Engineer: The target is a cupin domain-containing protein from a Spirochaetaceae bacterium: MKSNEIPSFFTVHDLHSETLENGVQRGIFNAPGFQFLEYRFAPGAIFPVHSHEANEQMGLVLEGSIEMTIGDESRELSPGDYYYIPRGVPHGVKTLDKPVRVLDLFSPPREDLKR

The starting antibody Fv, with heavy (HC) and light (LC) chains each numbered sequentially, is: VH: EVQLQQSGPELVKPGASVKMSCKASGYTFTGFLMHWVKQKPGQGLEWIGYIKPKSGDTKYNEKFKGKATLTSDKSSSTAYMELSSLTSEDSAVYYCARRGGEAYWGQGTLVTVSA VL: DIVMTQSPATLSVTPGDRVSLSCRASQSVGMALHWYRQKSHESPRLLIKYATTLASGIPSRFSGSGSGSDFTLSINSVEPEDVGVYYCQNVSNLTGTFGSGTKLEIK

Structure prediction before any mutation:
């Protein structure tokens, strides 16, 4: 029996969890209007510079510290710090000396991650 | 007030090297990428590359790999570019620029390569 | 590498004209395109960032449009001070490749 219902209560990695080629773990939650991703990074990880032409992105550092580069600006972010990335703006992440968890929100959902 | 103060003009012989500087003031030097741009007299702009002052990470236009070397000194808030194996094609004005947030450009450093 | 092609090479206009300058990328750059104006004997000045966002202190007669590979800078009423060379710049992946420029002249 197939269900199309989005659960009201969940842990993102219980719904979907995948390991990327660089060892980064990604949990995915899809709703009709927005999408959450929960990333887990090892220390010293690099998430290469990229952009999302169709999506706005907001994020929150949950654990650890990251160097976030958005456009030409760079900041070290700690737990509780937020960031916002407009459509099409290049950005990249480097983790520092601790494991990192980051929550990213996309609106609209990324089409390549609807699964 | 943000300022990017570049070193003075250079008259150099073919085959030599030159190192120029760009001193930043009025902002957090490590919070922004520093770009370098070449402009030959009467010609257009050519992007050379950038440096991330905090980490020393660089990215180069392929045309300038092996020609230009970008470095920086966080303690003096100064970015540097070294040009090697100079030829007449290297005669130009060279700009440093902060592209992010509000954009700021240095006044340019004139390099003249003359036999 | 992504090539940025600007047209026309030179544009001669009368003050008050509406003008459009074209920039085409050889591959999609999304919204990652900047526009600059360089007046004679000056450093370039940023006009538009990320295709459509007006830079701080730039008059509202300037606007940018387009995405992907085709971009336009518009000046809705040219003023004599707008004389100069206009450059587009691909900033995707934190790069900085410039187009060849469009020279704007007043007649």
């Amino acid at each position: 029996m197939k269900s199309n219902e989005i659960p009201s209560f969940f842990t993102v990695h219980d719904l979907h969890s995948e390991t990327l080629e660089n060892g980064v773990q990604r949990g995915i939650f899809n709703a009709p209007g927005f999408q959450f991703l929960e990333y887990r990074f090892a220390p010293g990880a690099i998430f290469p510079v990229h952009s999302h032409e169709a999506n706005e992105q907001m994020g929150l550092v949950l654990e650890g510290s990251i160097e976030m580069t958005i456009g030409d600006e760079s900041r070290e972010l700690s737990p509780g710090d937020y960031y916002y990335i407009p459509r099409g703006v290049p950005h990249g992440v480097k983790t520092l000396d601790k494991p990192v968890r980051v929550l990213d929100l996309f609106s609209p959902p990324r089409e390549d991650l609807k699964r | 007030e943000v300022q990017l103060q570049q070193s003075g003009p250079e008259l150099v012989k073919p085959g030599a090297s030159v190192k120029m500087s760009c001193k930043a003031s009025g902002y957090t030097f490590t919070g922004f990428l520093m770009h370098w741009v070449k402009q030959k007299p009467g010609q257009g702009l050519e992007w050379i590359g950038y440096i991330k002052p905090k980490s020393g990470d660089t990215k180069y236009n392929e045309k300038f790999k092996g020609k230009a070397t970008l470095t920086s000194d966080k303690s003096s808030s100064t970015a540097y570019m070294e040009l090697s194996s100079l030829t007449s094609e290297d005669s130009a004005v060279y700009y440093c620029a902060r592209r992010g947030g509000e954009a700021y450009w240095g006044q340019g450093t004139l390099v003249t390569v003359s036999a | 590498d992504i090539v940025m092609t600007q047209s026309p090479a030179t544009l001669s206009v009368t003050p008050g004209d509406r003008v459009s300058l074209s920039c085409r990328a050889s591959q999609s750059v999304g919204m990652a395109l900047h526009w600059y104006r360089q007046k004679s004997h000056e450093s370039p000045r940023l006009l538009i960032k990320y295709a459509t966002t007006l830079a701080s202190g730039i008059p509202s007669r300037f606007s940018g449009s387009g995405s992907g590979s085709d971009f336009t800078l518009s000046i809705n009423s040219v003023e004599p001070e707008d004389v100069g060379v206009y450059y587009c710049q691909n900033v995707s992946n934190l790069t900085g490749t410039f187009g060849s420029g469009t020279k704007l002249e007043i007649k």

Analyst: All structures and outcomes here are computed predictions, untested by experiment.

Engineer: The first trial is LC Leu94Trp. The leucine rests against target Val49, Gly71 and Pro90. Does the binder hold on any differently?

Analyst: Yes, it is predicted to hold on better, and this becomes the working design. Tryptophan keeps those contacts, reaches target Thr69, His91 and Gly92, and hydrogen-bonds to the backbone of Gly71 and Pro90. Its broad ring probably covers surface that leucine cannot.

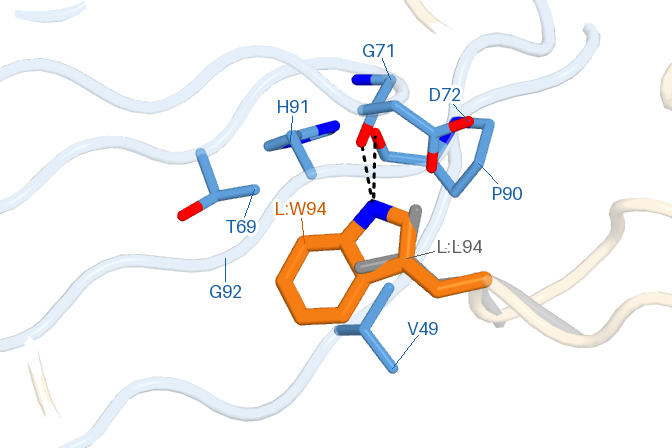
LC Leu94Trp, with the old side chain gray, the new orange, and target residues including Val49, Gly71 and Pro90 blue. Each close-up shows one of several predicted models, with close polar atoms joined by dashes; a bond that most other predictions lack is treated as absent in the text.

Engineer: Is HC Ser55Asn + HC Gly100Ala + LC Trp94Leu a weaker or stronger partner? The serine grazes target Lys94, the glycine grazes Asp72, and the tryptophan covers the Pro90 patch.

Analyst: Weaker, the predictions suggest. Alanine meets target Asp72 and Glu73, but asparagine hardly engages, and HC Asp57 loses its salt bridge to target Lys94. Giving up tryptophan's reach probably contributes, given the first trial.

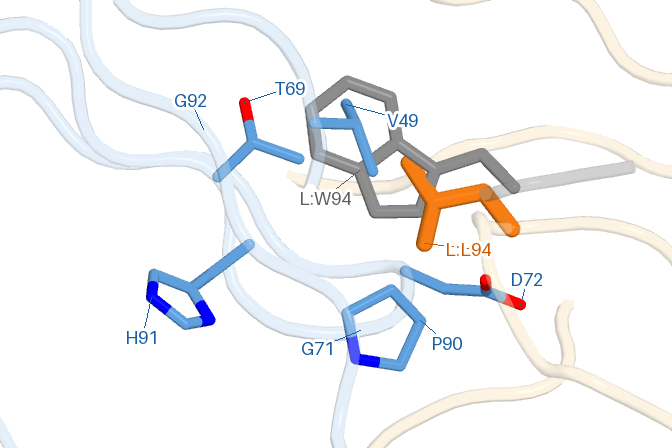
LC Trp94Leu beside target Val49, Gly71 and Pro90.

Engineer: Could HC Phe32Glu + HC Lys54Arg + HC Arg99Lys cost some grip? Phenylalanine lies against target Glu73, while lysine and arginine form salt bridges with Glu76 and Asp72, respectively.

Analyst: Yes, the modelled grip loosens greatly. Those bridges persist and glutamate pairs with target Arg75, but the binder shifts, breaking backbone hydrogen bonds from HC Gly31 and Leu33 to target Ser74, Arg75 and Asp72. Charge pairing apparently cannot replace that alignment.

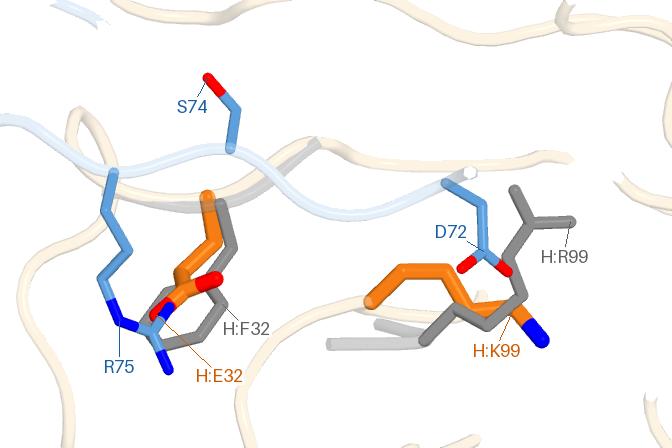
HC Arg99Lys + HC Phe32Glu near target Asp72, Ser74 and Arg75, with the old binder overlaid on the new pose.

Engineer: Is HC Leu33Trp + HC Gly100Ala + LC Tyr50Asn harmful or helpful? Leucine contacts target Asp72 and bonds to its backbone, glycine skims it, and tyrosine covers Val89 and Pro90.

Analyst: Very harmful, by prediction. No reliable pose emerges, so contacts cannot explain it. Crowding by tryptophan and loss of the tyrosine ring are both possibilities.

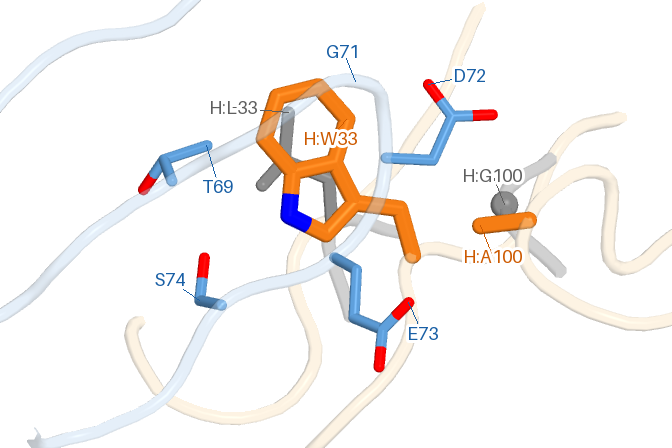
HC Leu33Trp + HC Gly100Ala with target Gly71, Asp72 and Glu73.

Engineer: Good or bad for binding: HC Phe32Tyr + HC Gly100Ala? Phenylalanine touches target Glu73, and glycine just reaches Asp72.

Analyst: Neither, as modelled, so the working design stays. Tyrosine hydrogen-bonds to target Glu73 and Arg75, and alanine meets Asp72 and Glu73. The new bonds may only repay the cost of displacing water.

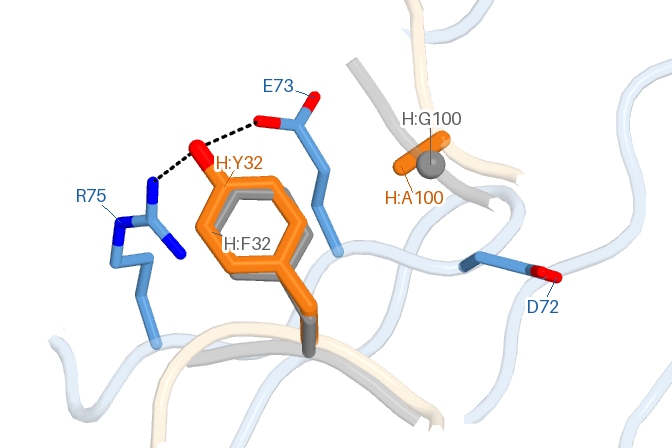
HC Phe32Tyr + HC Gly100Ala beside target Asp72, Glu73 and Arg75.

Engineer: How does HC Asp57Glu + LC Asn93Asp compare with the working design? The original aspartate pairs with target Lys94, and the asparagine touches Val49.

Analyst: It is predicted to bind comparably and is not kept. LC Asp93 still touches target Val49, while HC Glu57 loses the salt bridge. The contacts don't explain why that loss is tolerated.

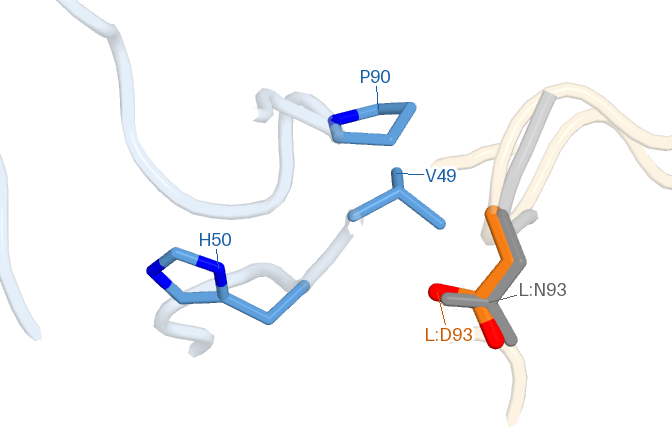
LC Asn93Asp near target Val49, His50 and Pro90.

Engineer: With HC Phe32Gln + HC Leu33Ile + LC Trp94Leu, is the hold any different? The old residues contact target Glu73, Asp72 and the Pro90 patch, respectively.

Analyst: Yes, the binder is expected to lose hold. The new HC residues keep their partners, but the pose moves and LC Leu94 touches only target Asp72. Bonds to target Thr69, Arg75 and Glu76 give way to others with Glu53, Glu67 and Glu73. Removing tryptophan again probably costs an anchor.

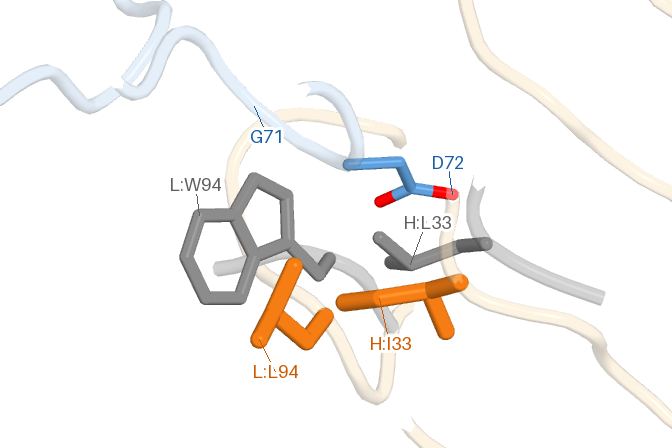
LC Trp94Leu + HC Leu33Ile near target Gly71 and Asp72, with the old binder overlaid on the new pose.

Engineer: Does HC Phe32Met + LC Tyr50Ala + LC Asn93Thr make a weaker or stronger partner? Phenylalanine meets target Glu73, tyrosine Val89 and Pro90, and asparagine Val49.

Analyst: Far weaker, it appears from the prediction, with no dependable pose to interpret. Stripping the tyrosine ring from a nonpolar patch is a plausible cause, though not isolated.

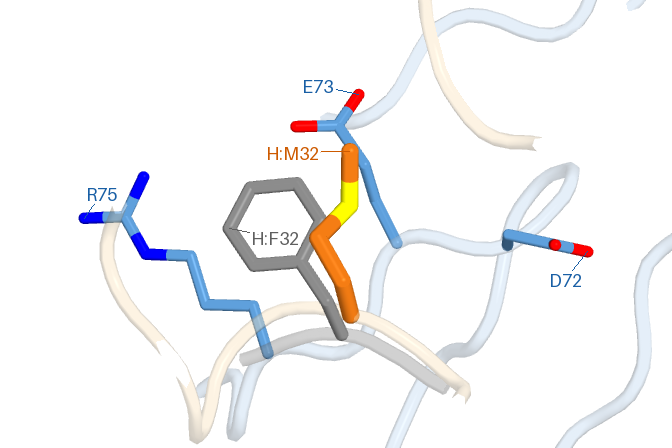
HC Phe32Met with target Asp72, Glu73 and Arg75.

Engineer: Could LC Met31Leu + LC Asn93Asp loosen the grip? Methionine's backbone hydrogen-bonds to target Glu53, and asparagine sits against Val49.

Analyst: No, the predicted grip tightens, and both changes enter the working design. Leucine settles against target Arg87 and Gly88, while aspartate retains Val49. The branched side chain may fit that loop better, but either change could contribute.

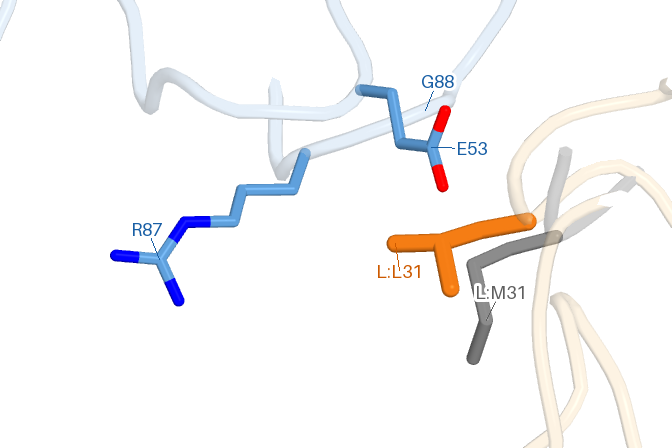
LC Met31Leu beside target Glu53, Arg87 and Gly88.

Engineer: Does HC Gly31Thr + LC Tyr50Arg harm or help the complex? Glycine's backbone bonds to target Ser74 and Arg75, and tyrosine spans Val89 and Pro90.

Analyst: It harms the modelled complex severely. Threonine keeps the bond to target Ser74 but merely touches Arg75, and arginine reaches Val89 without Pro90. Both the lost hydrogen bond and the poorer nonpolar cover may matter.

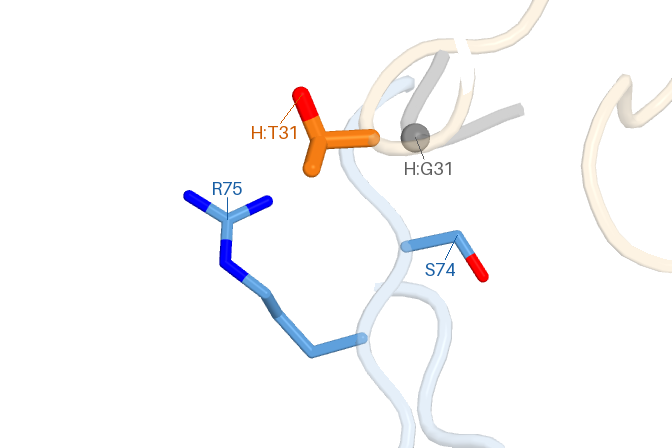
HC Gly31Thr beside target Ser74 and Arg75.

Engineer: Good or bad: LC Leu31Ile + LC Asp93Thr? Leucine contacts target Arg87 and Gly88, and aspartate Val49.

Analyst: Neither good nor bad for predicted binding, so the working design stands. Isoleucine keeps only target Gly88, and threonine keeps Val49. A new salt bridge from HC Lys52 to target Glu67 may offset the lost packing.

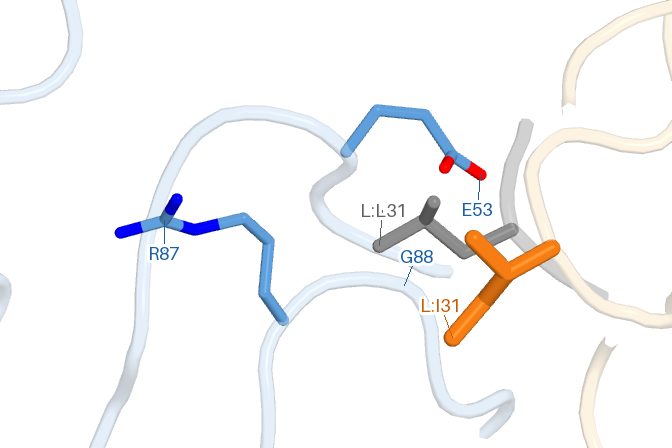
LC Leu31Ile beside target Glu53, Arg87 and Gly88.

Engineer: Following HC Lys54Asn + HC Gly100Ala + LC Ala55Ile, how does binding compare? Lysine pairs with target Glu76, glycine brushes Asp72, and LC Ala55 has no stable contact.

Analyst: It is computed to bind better and becomes the working design. Asparagine hydrogen-bonds to target Glu76, alanine presses against Asp72, and isoleucine makes no lasting contact. HC Asp57 also ends up near the like-charged target Glu67. A snugger fit may outweigh that repulsion, but no single change can take the credit.

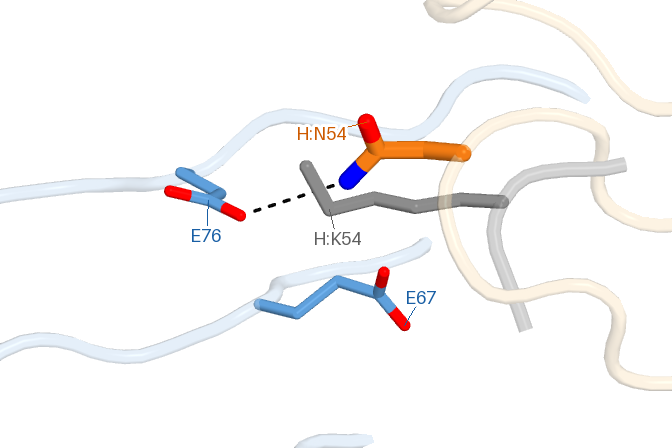
HC Lys54Asn near target Glu67 and Glu76.

Engineer: Does swapping in HC Phe32Leu + HC Leu33Lys alter the hold? Phenylalanine leans on target Glu73, and the original leucine on Asp72, with a backbone bond.

Analyst: Yes, the predicted hold drops sharply. Those contacts survive, and lysine bonds to target Gly71's backbone, but HC Asn54, HC Ala100 and LC Leu31 lose target Glu76, Asp72 and Arg87, respectively. Accommodating lysine's charge may strain the wider fit.

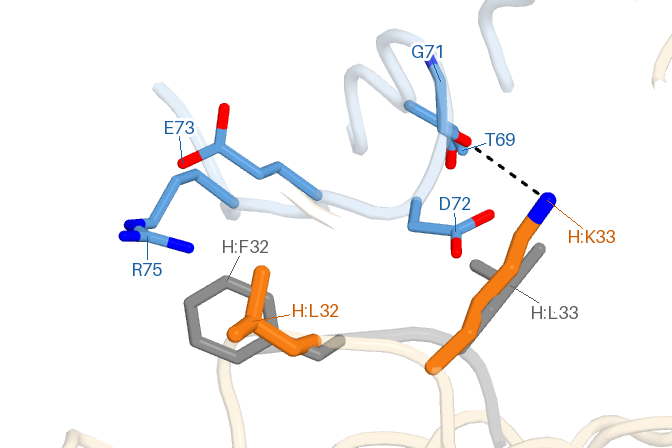
HC Leu33Lys + HC Phe32Leu beside target Gly71, Asp72 and Glu73.

Engineer: Is HC Asp57Leu a weaker or stronger partner? The aspartate sits near target Glu67 and pairs with Lys94.

Analyst: Weaker, according to the prediction. Leucine finds no steady contact, suggesting that the salt bridge is worth more than relief from the neighbouring negative charge.

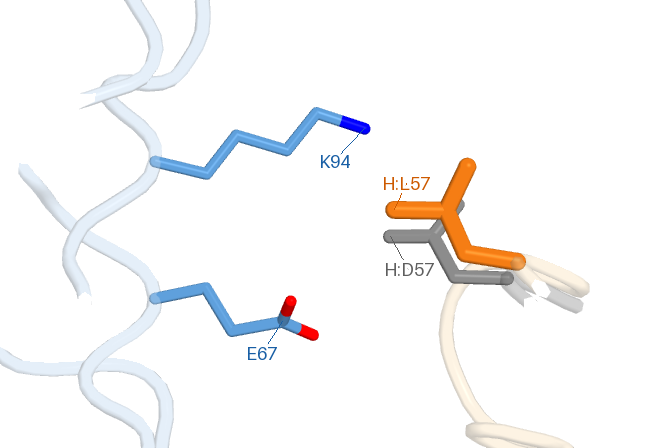
HC Asp57Leu near target Glu67 and Lys94.

Engineer: Could HC Phe32Tyr + HC Ala100His cost any grip? Phenylalanine touches target Glu73, and alanine Asp72.

Analyst: No, the modelled grip stays about the same, and neither change is kept. Tyrosine adds a hydrogen bond to target Arg75, while histidine lies against Glu73 instead of Asp72, apparently an even trade.

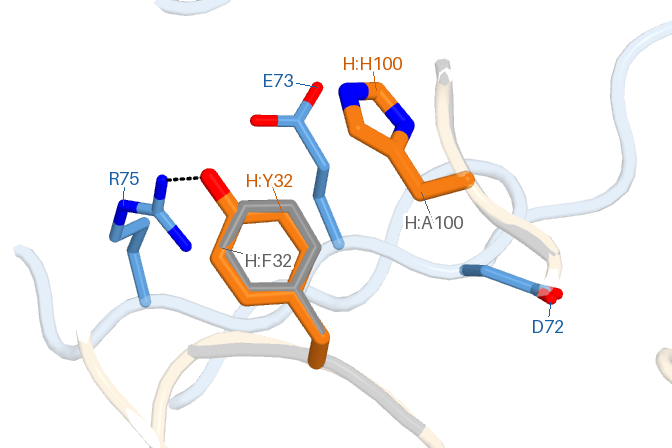
HC Phe32Tyr + HC Ala100His beside target Asp72, Glu73 and Arg75.

Engineer: Which design is best overall?

Analyst: The one carrying HC Lys54Asn + HC Gly100Ala + LC Met31Leu + LC Ala55Ile + LC Asn93Asp + LC Leu94Trp. It has a confidently modelled interface and is predicted to bind far better than the start: VH: EVQLQQSGPELVKPGASVKMSCKASGYTFTGFLMHWVKQKPGQGLEWIGYIKPNSGDTKYNEKFKGKATLTSDKSSSTAYMELSSLTSEDSAVYYCARRAGEAYWGQGTLVTVSA VL: DIVMTQSPATLSVTPGDRVSLSCRASQSVGLALHWYRQKSHESPRLLIKYATTLISGIPSRFSGSGSGSDFTLSINSVEPEDVGVYYCQNVSDWTGTFGSGTKLEIK

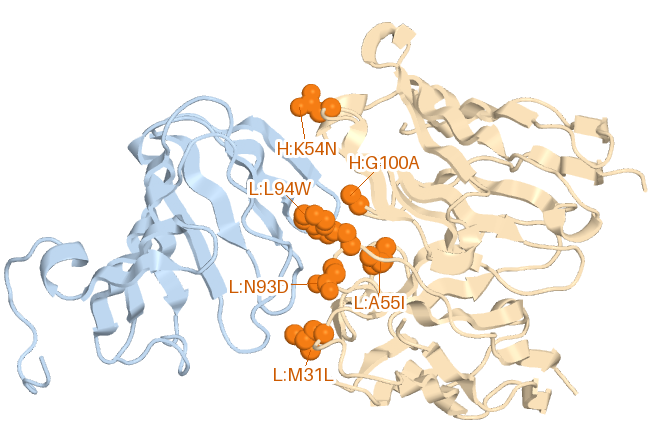
The whole final complex, with the target pale blue, the binder pale orange and the changed side chains as orange spheres.

Engineer: What does this target want from a binder?

Analyst: The predictions most clearly favor tryptophan at LC 94, combining broad packing with hydrogen bonds to the backbone of target Gly71 and Pro90. They also favor keeping HC Gly31 and Leu33 aligned with the target backbone at Ser74 and Asp72, with HC His35 and positively charged HC Arg99 holding that aspartate. HC Lys52 and Asp57 supply opposite charges for target Glu67 and Lys94.

Leucine at LC 31, aspartate at LC 93, asparagine at HC 54 and alanine at HC 100 are favored only as parts of combinations. Keep aromatic LC Tyr50 over target Val89 and Pro90: every trial replacing it or HC Leu33 fares worse, though always alongside other changes. Avoid shrinking LC Trp94, making HC 57 nonpolar, or trading backbone pairing for extra salt bridges.